# Recognizing HxlR: a helical minibinder at a tyrosine and a proline-rich loop

A tyrosine projected from one helix of the site, offering a ring to pack against and a hydroxyl for hydrogen bonding. Around it lay charged and polar side chains, a few short strands and a proline-rich loop. The target was the HTH-type transcriptional activator HxlR from Cardiobacterium, and the binder was a helical miniprotein of 68 residues. All structures were computed, and whether a change helped or harmed binding was likewise calculated rather than measured.

Target sequence: MLHTPCQEEAQLLVDTGFGYTLSLIGGKYKMVILYWLQRQSPTRFNELQRRIGGISYKTLAATLKELERDGLISRTEYPQIPPKVEYALTARGRSLLPVLDAMCAWGRAHREATR

Starting binder: MLTKEEREILLDGLTDYNLIFKSKGIDVFDVSPETIKKIIKLLAEYNGITADIDYDEVYNKFIEMVKQ

In silico complex, binder last:
Amino acid sequence: MLHTPCQEEAQLLVDTGFGYTLSLIGGKYKMVILYWLQRQSPTRFNELQRRIGGISYKTLAATLKELERDGLISRTEYPQIPPKVEYALTARGRSLLPVLDAMCAWGRAHREATR
Amino acid sequence: MLTKEEREILLDGLTDYNLIFKSKGIDVFDVSPETIKKIIKLLAEYNGITADIDYDEVYNKFIEMVKQ
Repeated sequence: MLHTPCQEEAQLLVDTGFGYTLSLIGGKYKMVILYWLQRQSPTRFNELQRRIGGISYKTLAATLKELERDGLISRTEYPQIPPKVEYALTARGRSLLPVLDAMCAWGRAHREATR
Repeated sequence: MLTKEEREILLDGLTDYNLIFKSKGIDVFDVSPETIKKIIKLLAEYNGITADIDYDEVYNKFIEMVKQ
């Protein structure tokens, strides 16, 4: 079966490759977290919170848990005193970077057009 | 008095402790304020912070952050 990229015969958009990707990284903060982590991995929780800005502790904690559950980031605990906890992209998380780069490229091109 | 940077160091350390507490099923709100203040002292010593510390201020800021 030959189609243009990302075309499928599914009846529902949620059952497409686009729908699957949306289910993993859709929402207010997931792509922003992934995008920061490609620039700086590993990163501590409060540094993420400071870089994103406007995100509450509870929302960031829940979002990181979802990203970890879906295998997009890893959480590393260092058994030292005082302890340290760091977050980084997994290989699966890094495989999304071309998608995020395309978003960045589109945004750069079109942000200038709307000034 | 603590600088902004020193306060961030203490709050960063407290947050990492809380992340560990959560992974062990410990609710930080069930941890005594006295225990949290001992952790603040340990963090200050580890990071070479020699300023006078208002332990209540750091504790209250941390609790406010976690409640958000």

In the starting model, binder helix 1 ran across the site, touching that tyrosine, Y57, along with target residues R44 to N46, R50 and the strands. Helix 2 met the target's loop at I81 and P82, and helix 3 reached its Y57 and K58. Each variant carried several replacements in the binder and was compared with the parent, the best design up to that point.

## Helix 1 across the polar edge and hydrophobic patch

With D12W and D16W in helix 1 and L42W in helix 2, predicted binding was severely compromised. In the parent, D12 and D16 formed salt bridges with the target's R50 and R44, respectively, and L42 rested on its I81. No reliable complex emerged for the variant, plausibly because bulky, neutral indoles could not stand in for small carboxylates.

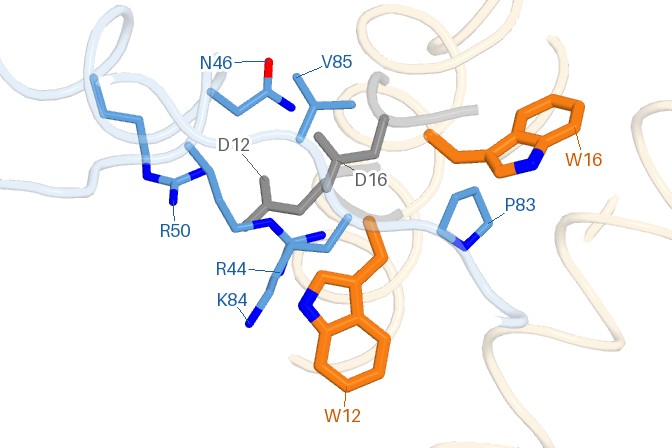
D12W and D16W, laid onto the parent's pose near target R44, N46 and R50, with old side chains gray, new ones orange and target residues blue. The close-ups each come from a single predicted structure, whose polar contacts are dashed; the text counts only contacts that most of the models share.

The predicted affinity for L19K, K22L and Q68A was much lower. Binder L19 had lain against the target's F45 and V85, whereas K22 and the terminal Q68 only grazed the site. The variant could not be placed with confidence. Putting a charge on that hydrophobic patch was a likely cost.

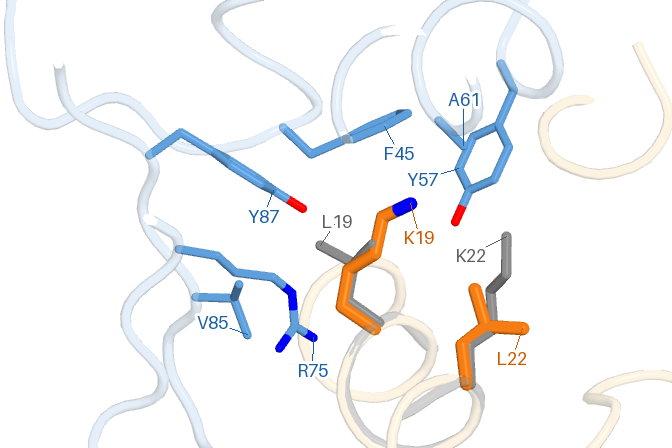
L19K and K22L near target F45, Y57, A61 and V85.

For L11V and D12S, the prediction was poorer binding. V11 lost the backbone hydrogen bond to target N46. The short, neutral S12 still touched N46 but gave up both its hydrogen bond and the salt bridge to target R50. New packing of binder M65 on target Y57 apparently did not compensate.

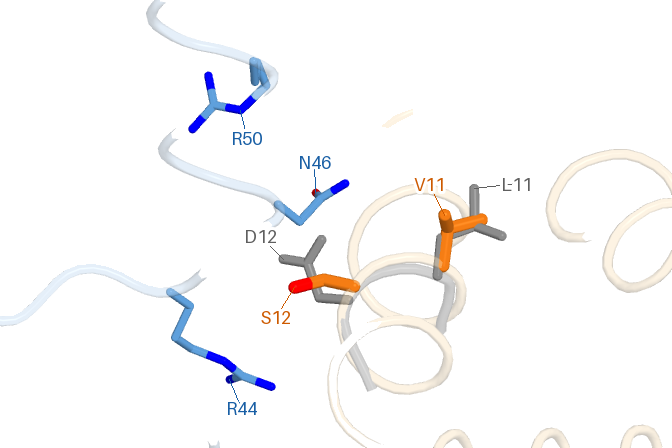
L11V and D12S beside target R44, N46 and R50.

The sequence containing D12E and Y17R was modelled to bind far more loosely. The longer E12 traded the target's N46 and R50 for a salt bridge with its R44, while R17 kept the tyrosine's contact with target P83 but lost P82. Preserving the negative charge at position 12 was not enough to protect this variant.

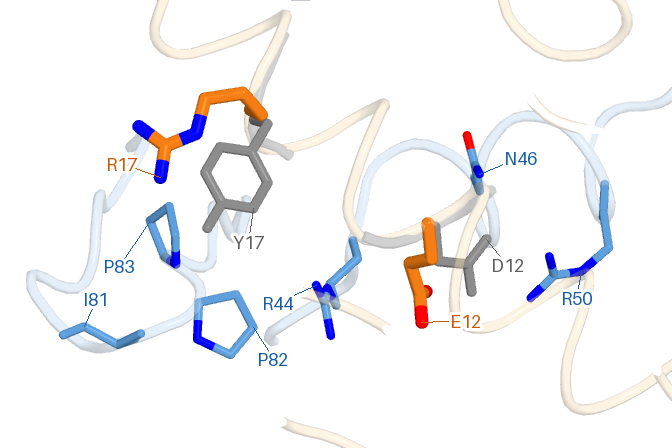
D12E and Y17R with target R44, N46, R50, P82 and P83.

The variant carrying Y17K and L19M fell far short of the parent in predicted binding. M19 retained the leucine's contacts and added target Y57, but K17 withdrew from the target's P82 and only brushed P83. The loss of an aromatic ring against the prolines may have mattered, although the methionine could also have contributed.

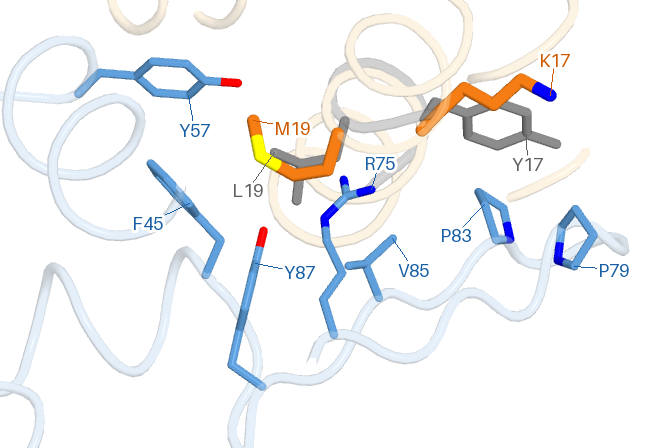
Y17K and L19M with target F45, Y57, P83 and V85.

Given D12N, together with M65H and V66L in helix 3, the binder was expected to hold much less strongly. N12 kept the hydrogen bond to target N46 but, being neutral, lost the salt bridge to R50. H65 gained a hydrogen bond to target Q49, and L66 packed on target Y57 as valine had. These modest changes did not readily explain so large a decline.

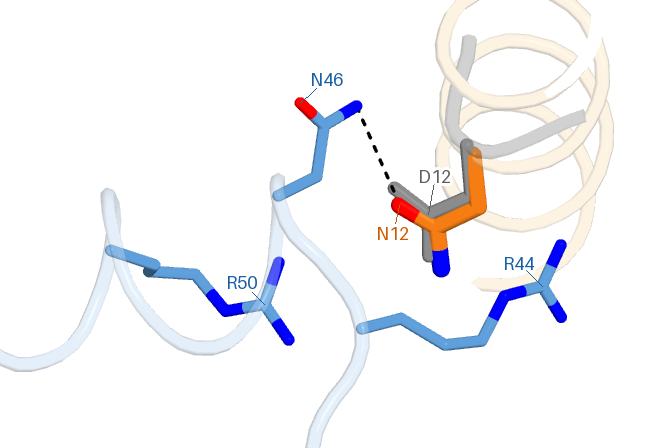
D12N beside target R44, N46 and R50.

With T15V, L19F and L42E, binding would probably have been badly compromised. Binder T15 had packed on target F45 and hydrogen-bonded to N46, and valine lacked the hydroxyl for such a bond. F19 added bulk at the hydrophobic patch, and E42 put a charge where leucine had met target I81. Without a dependable pose, these possible costs could not be ranked.

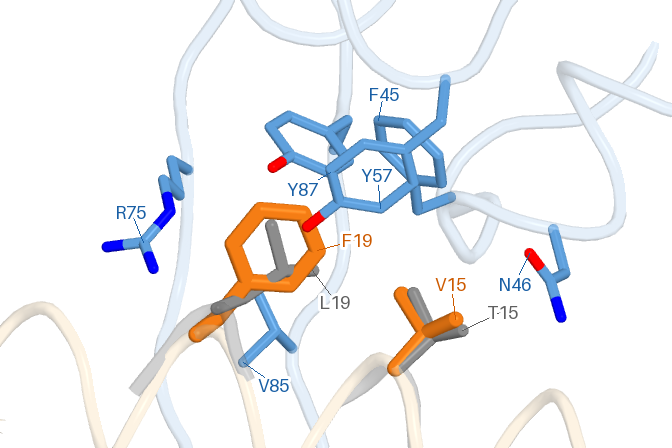
T15V and L19F near target F45, N46, Y57 and V85.

## The far end of helix 1 and the proline-rich loop

The predicted affinity for S23Y, L43F and N47S was improved, and this variant became the parent. In helix 1, S23 had hydrogen-bonded to target E77, but the longer tyrosine reached target E68 and packed on R75. In helix 2, F43 spread across the target's I81, P82 and P83, where leucine had met only P82, and S47 just brushed P82. Binder Y46 also gained target I81.

Aromatic rings pack well against proline and arginine. That added surface seemingly outweighed the loss of the L11 backbone bond to target N46, the D12 salt bridge to target R50 and the Y17 contact with target P82.

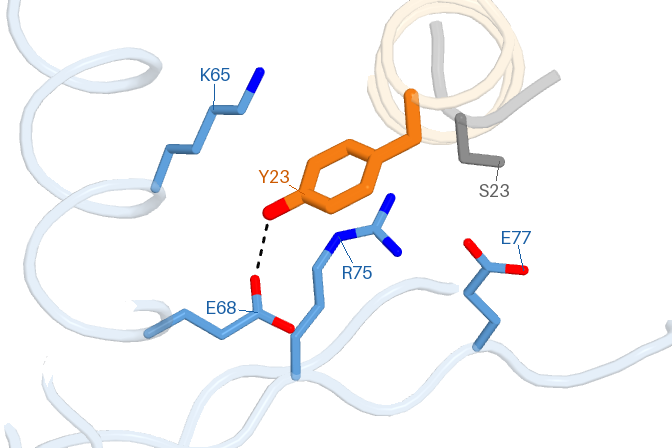
S23Y among target K65, E68, R75 and E77.

## Around target Y57 and the neighboring strands

For K22E and V66I, the calculation indicated improved binding, and both were carried forward. Binder K22 had scarcely reached target Y57, whereas glutamate packed against it and formed a hydrogen bond, as suits a carboxylate beside a phenolic hydroxyl. I66 continued to pack on the same tyrosine from helix 3, and the L11 backbone bond to target N46 returned. The glutamate offered the more visible explanation, but it was not tested alone.

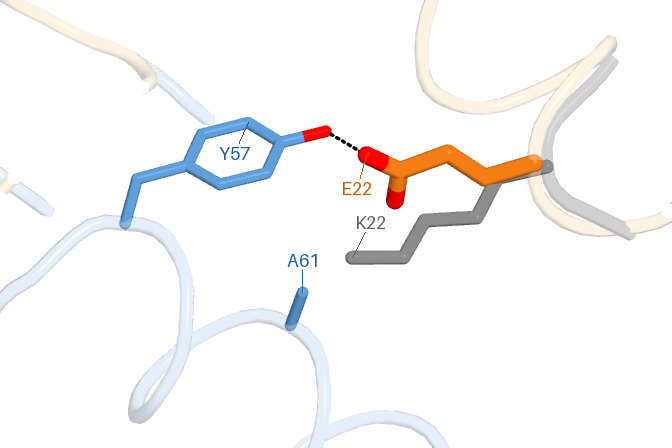
K22E beside target Y57 and A61.

The sequence containing T15F, I20L and I66Y was predicted to bind much more loosely. F15 extended to target Y57 but forfeited the threonine's hydrogen bond to N46, while L20 and Y66 kept their predecessors' partners. Binder Y23 lost its hold on target E68 and R75, and L11 its bond to N46. Losses at both ends suggested that the larger rings had shifted helix 1.

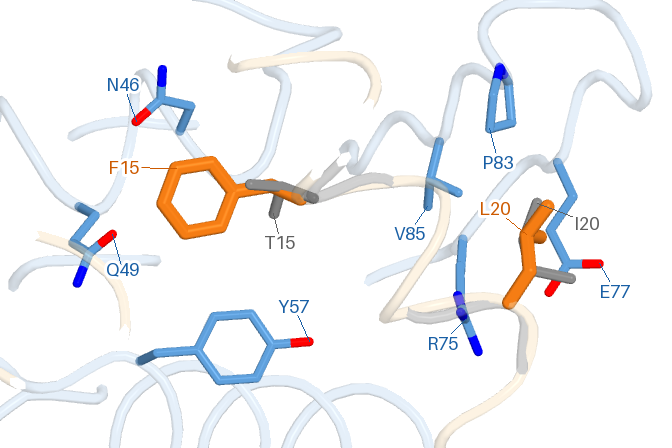
T15F and I20L with target N46, Y57, E77, P83 and V85.

The variant carrying Y17F, Y23V and F43Q underperformed the parent in modelled binding. F17 hardly met target P83. V23 lost the tyrosine's contacts with target K65 and E68 and only skimmed R75, while the polar Q43 retained just P82 of the target's loop. The result was consistent with a benefit from the rings at positions 23 and 43.

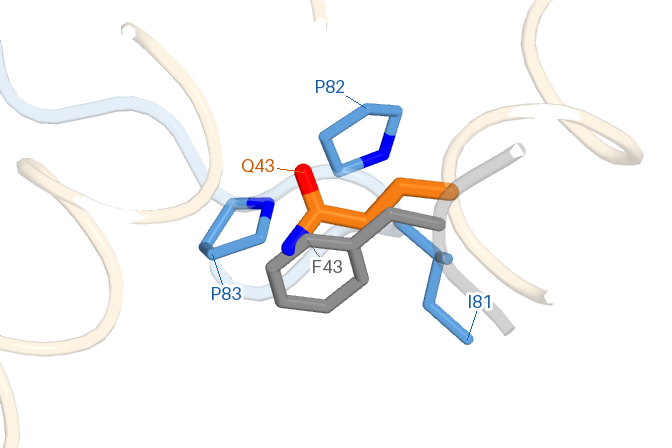
F43Q against target I81, P82 and P83.

Given L19R, Y46F and I66F, the binder was expected to hold less strongly. R19 kept the leucine's contacts, added target A61 and hydrogen-bonded to target Y87. F46 and F66 still packed on the target's I81 and Y57, respectively. The contacts thus did not explain the decline, though partly burying a positive charge near target R75 may have been costly.

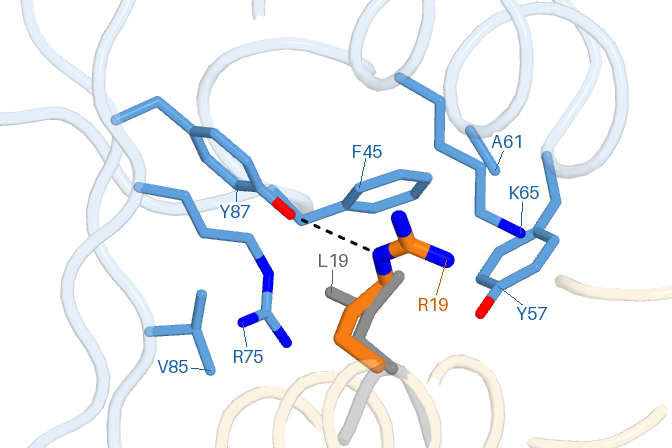
L19R among target F45, Y57, A61, R75 and Y87.

## The margins and middle of the interface

With L11D, F21L and D52P, predicted binding improved, and the variant became the parent. D11 kept the backbone hydrogen bond to target N46, while position 21 in helix 1 and position 52 in a loop made no steady target contact before or after. Elsewhere, binder Y23 gained packing on target E68, and binder M65 on target Y57. The replacements' own contacts did not account for the gain, which may have come from a subtle change in the binder's fold.

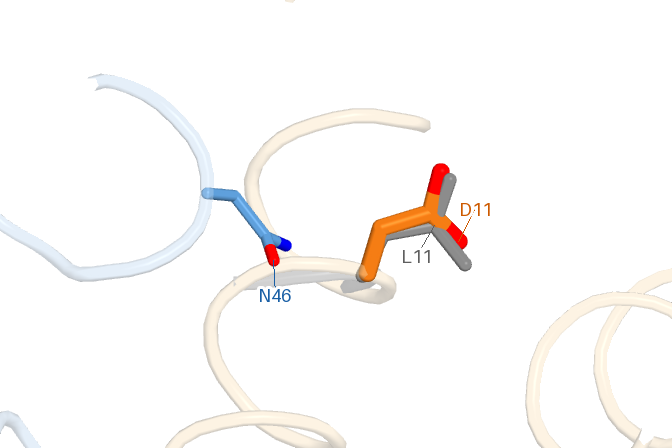
L11D beside target N46.

The predicted affinity for D16Y, N18Y and Y23S was sharply reduced. D16 had paired with target R44 and hydrogen-bonded to the backbone of V85, but Y16 gave up both and turned toward target E77 and P83. Y18 replaced a hydrogen bond to target Y57 with packing, and S23 made no lasting contact. Binder L19 and I20 also lost partners, and a new salt bridge from D12 to target R44 did not rescue the variant.

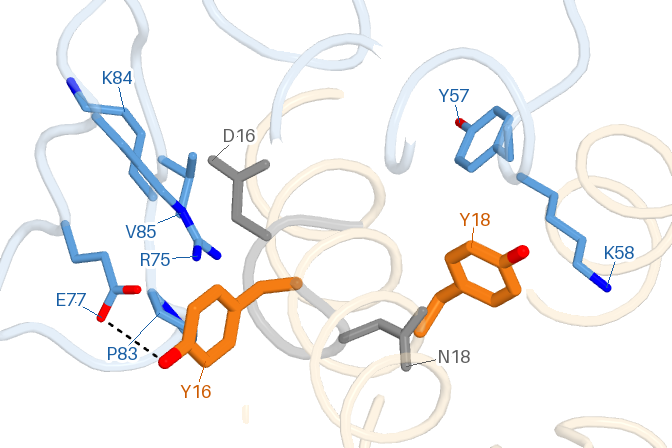
D16Y and N18Y with target Y57, E77, P83 and V85.

For D16Y, Y23R and M65W, the prediction was far poorer binding. Here Y16 packed broadly from target R44 to V85, yet again lacked the aspartate's salt bridge and backbone bond. R23 paired with target E68 but lay close to the like charge of R75, and W65 added packing on target Q49. Binder D11 and T15 lost their hydrogen bonds to target N46. Broader packing seemed a poor substitute for well-placed polar bonds.

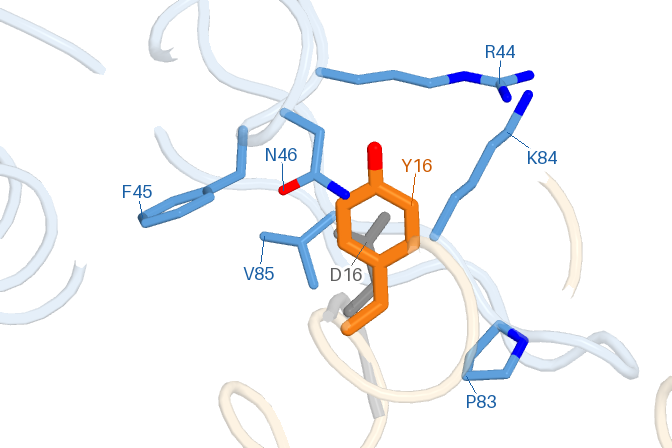
D16Y among target R44, F45, N46, K84 and V85.

The sequence containing L19Y, I20L and Y23E was computed to bind more loosely. Y19 left the target's F45 and Y57 to hydrogen-bond with its R75 and E77. L20 kept target P83 but lost E77 and V85. E23 surrendered the tyrosine's contacts and approached target E77, where like charges would be expected to repel.

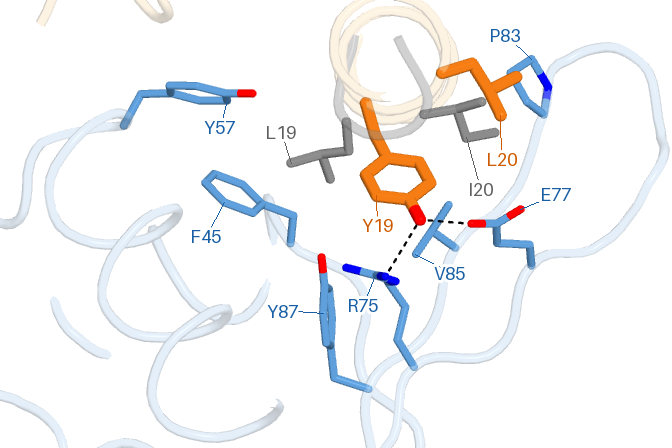
L19Y and I20L with target F45, Y57, R75, E77 and V85.

The variant carrying D16K, L42P and F43E fell far below the parent in predicted binding. K16 reversed the charge facing target R44, P42 risked breaking helix 2, and E43 replaced the ring covering the target's loop with a carboxylate. No trustworthy pose was obtained, and any of the three could have been responsible.

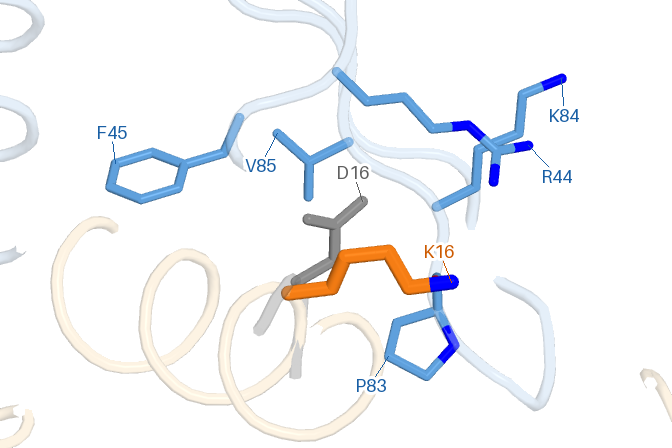
D16K near target R44, K84 and V85.

## What the target asked of a binder

The best design combined L11D, F21L, K22E, S23Y, L43F, N47S, D52P and V66I. It had a confidently modelled interface and was predicted to bind far better than the starting binder.

Final binder: MLTKEEREILDDGLTDYNLILEYKGIDVFDVSPETIKKIIKLFAEYSGITAPIDYDEVYNKFIEMIKQ

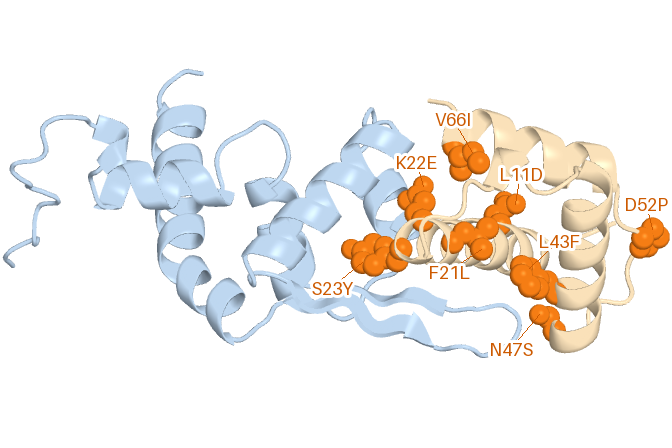
The final complex, with the target pale blue, the binder pale orange and side chains that differ from the start shown as orange spheres.

Because replacements always came in groups, the preferences at single positions remained inferences. Along helix 1, the predictions favored small polar side chains: D12 and T15 hydrogen-bonding to target N46, and D16 engaging target R44 and the V85 backbone. Beside them, they favored the aliphatic L19 on target F45 and Y57, and I20 on target P83 and V85.

Target Y57 was best served by hydrogen bonds from binder N18 and E22, with packing from M65 and I66. Aromatic rings were favored at binder position 23, against target K65, E68 and R75, and at position 43, which covered the proline-rich loop alongside L42 and Y46.

The predictions argued against giving up the aspartate at binder position 12 or 16, adding rings at 15, 19 or 66, and placing charges at 19, 23, 42 or 43. They favored preserving the polar bonds and compact packing of helix 1 while extending contact at its flanks.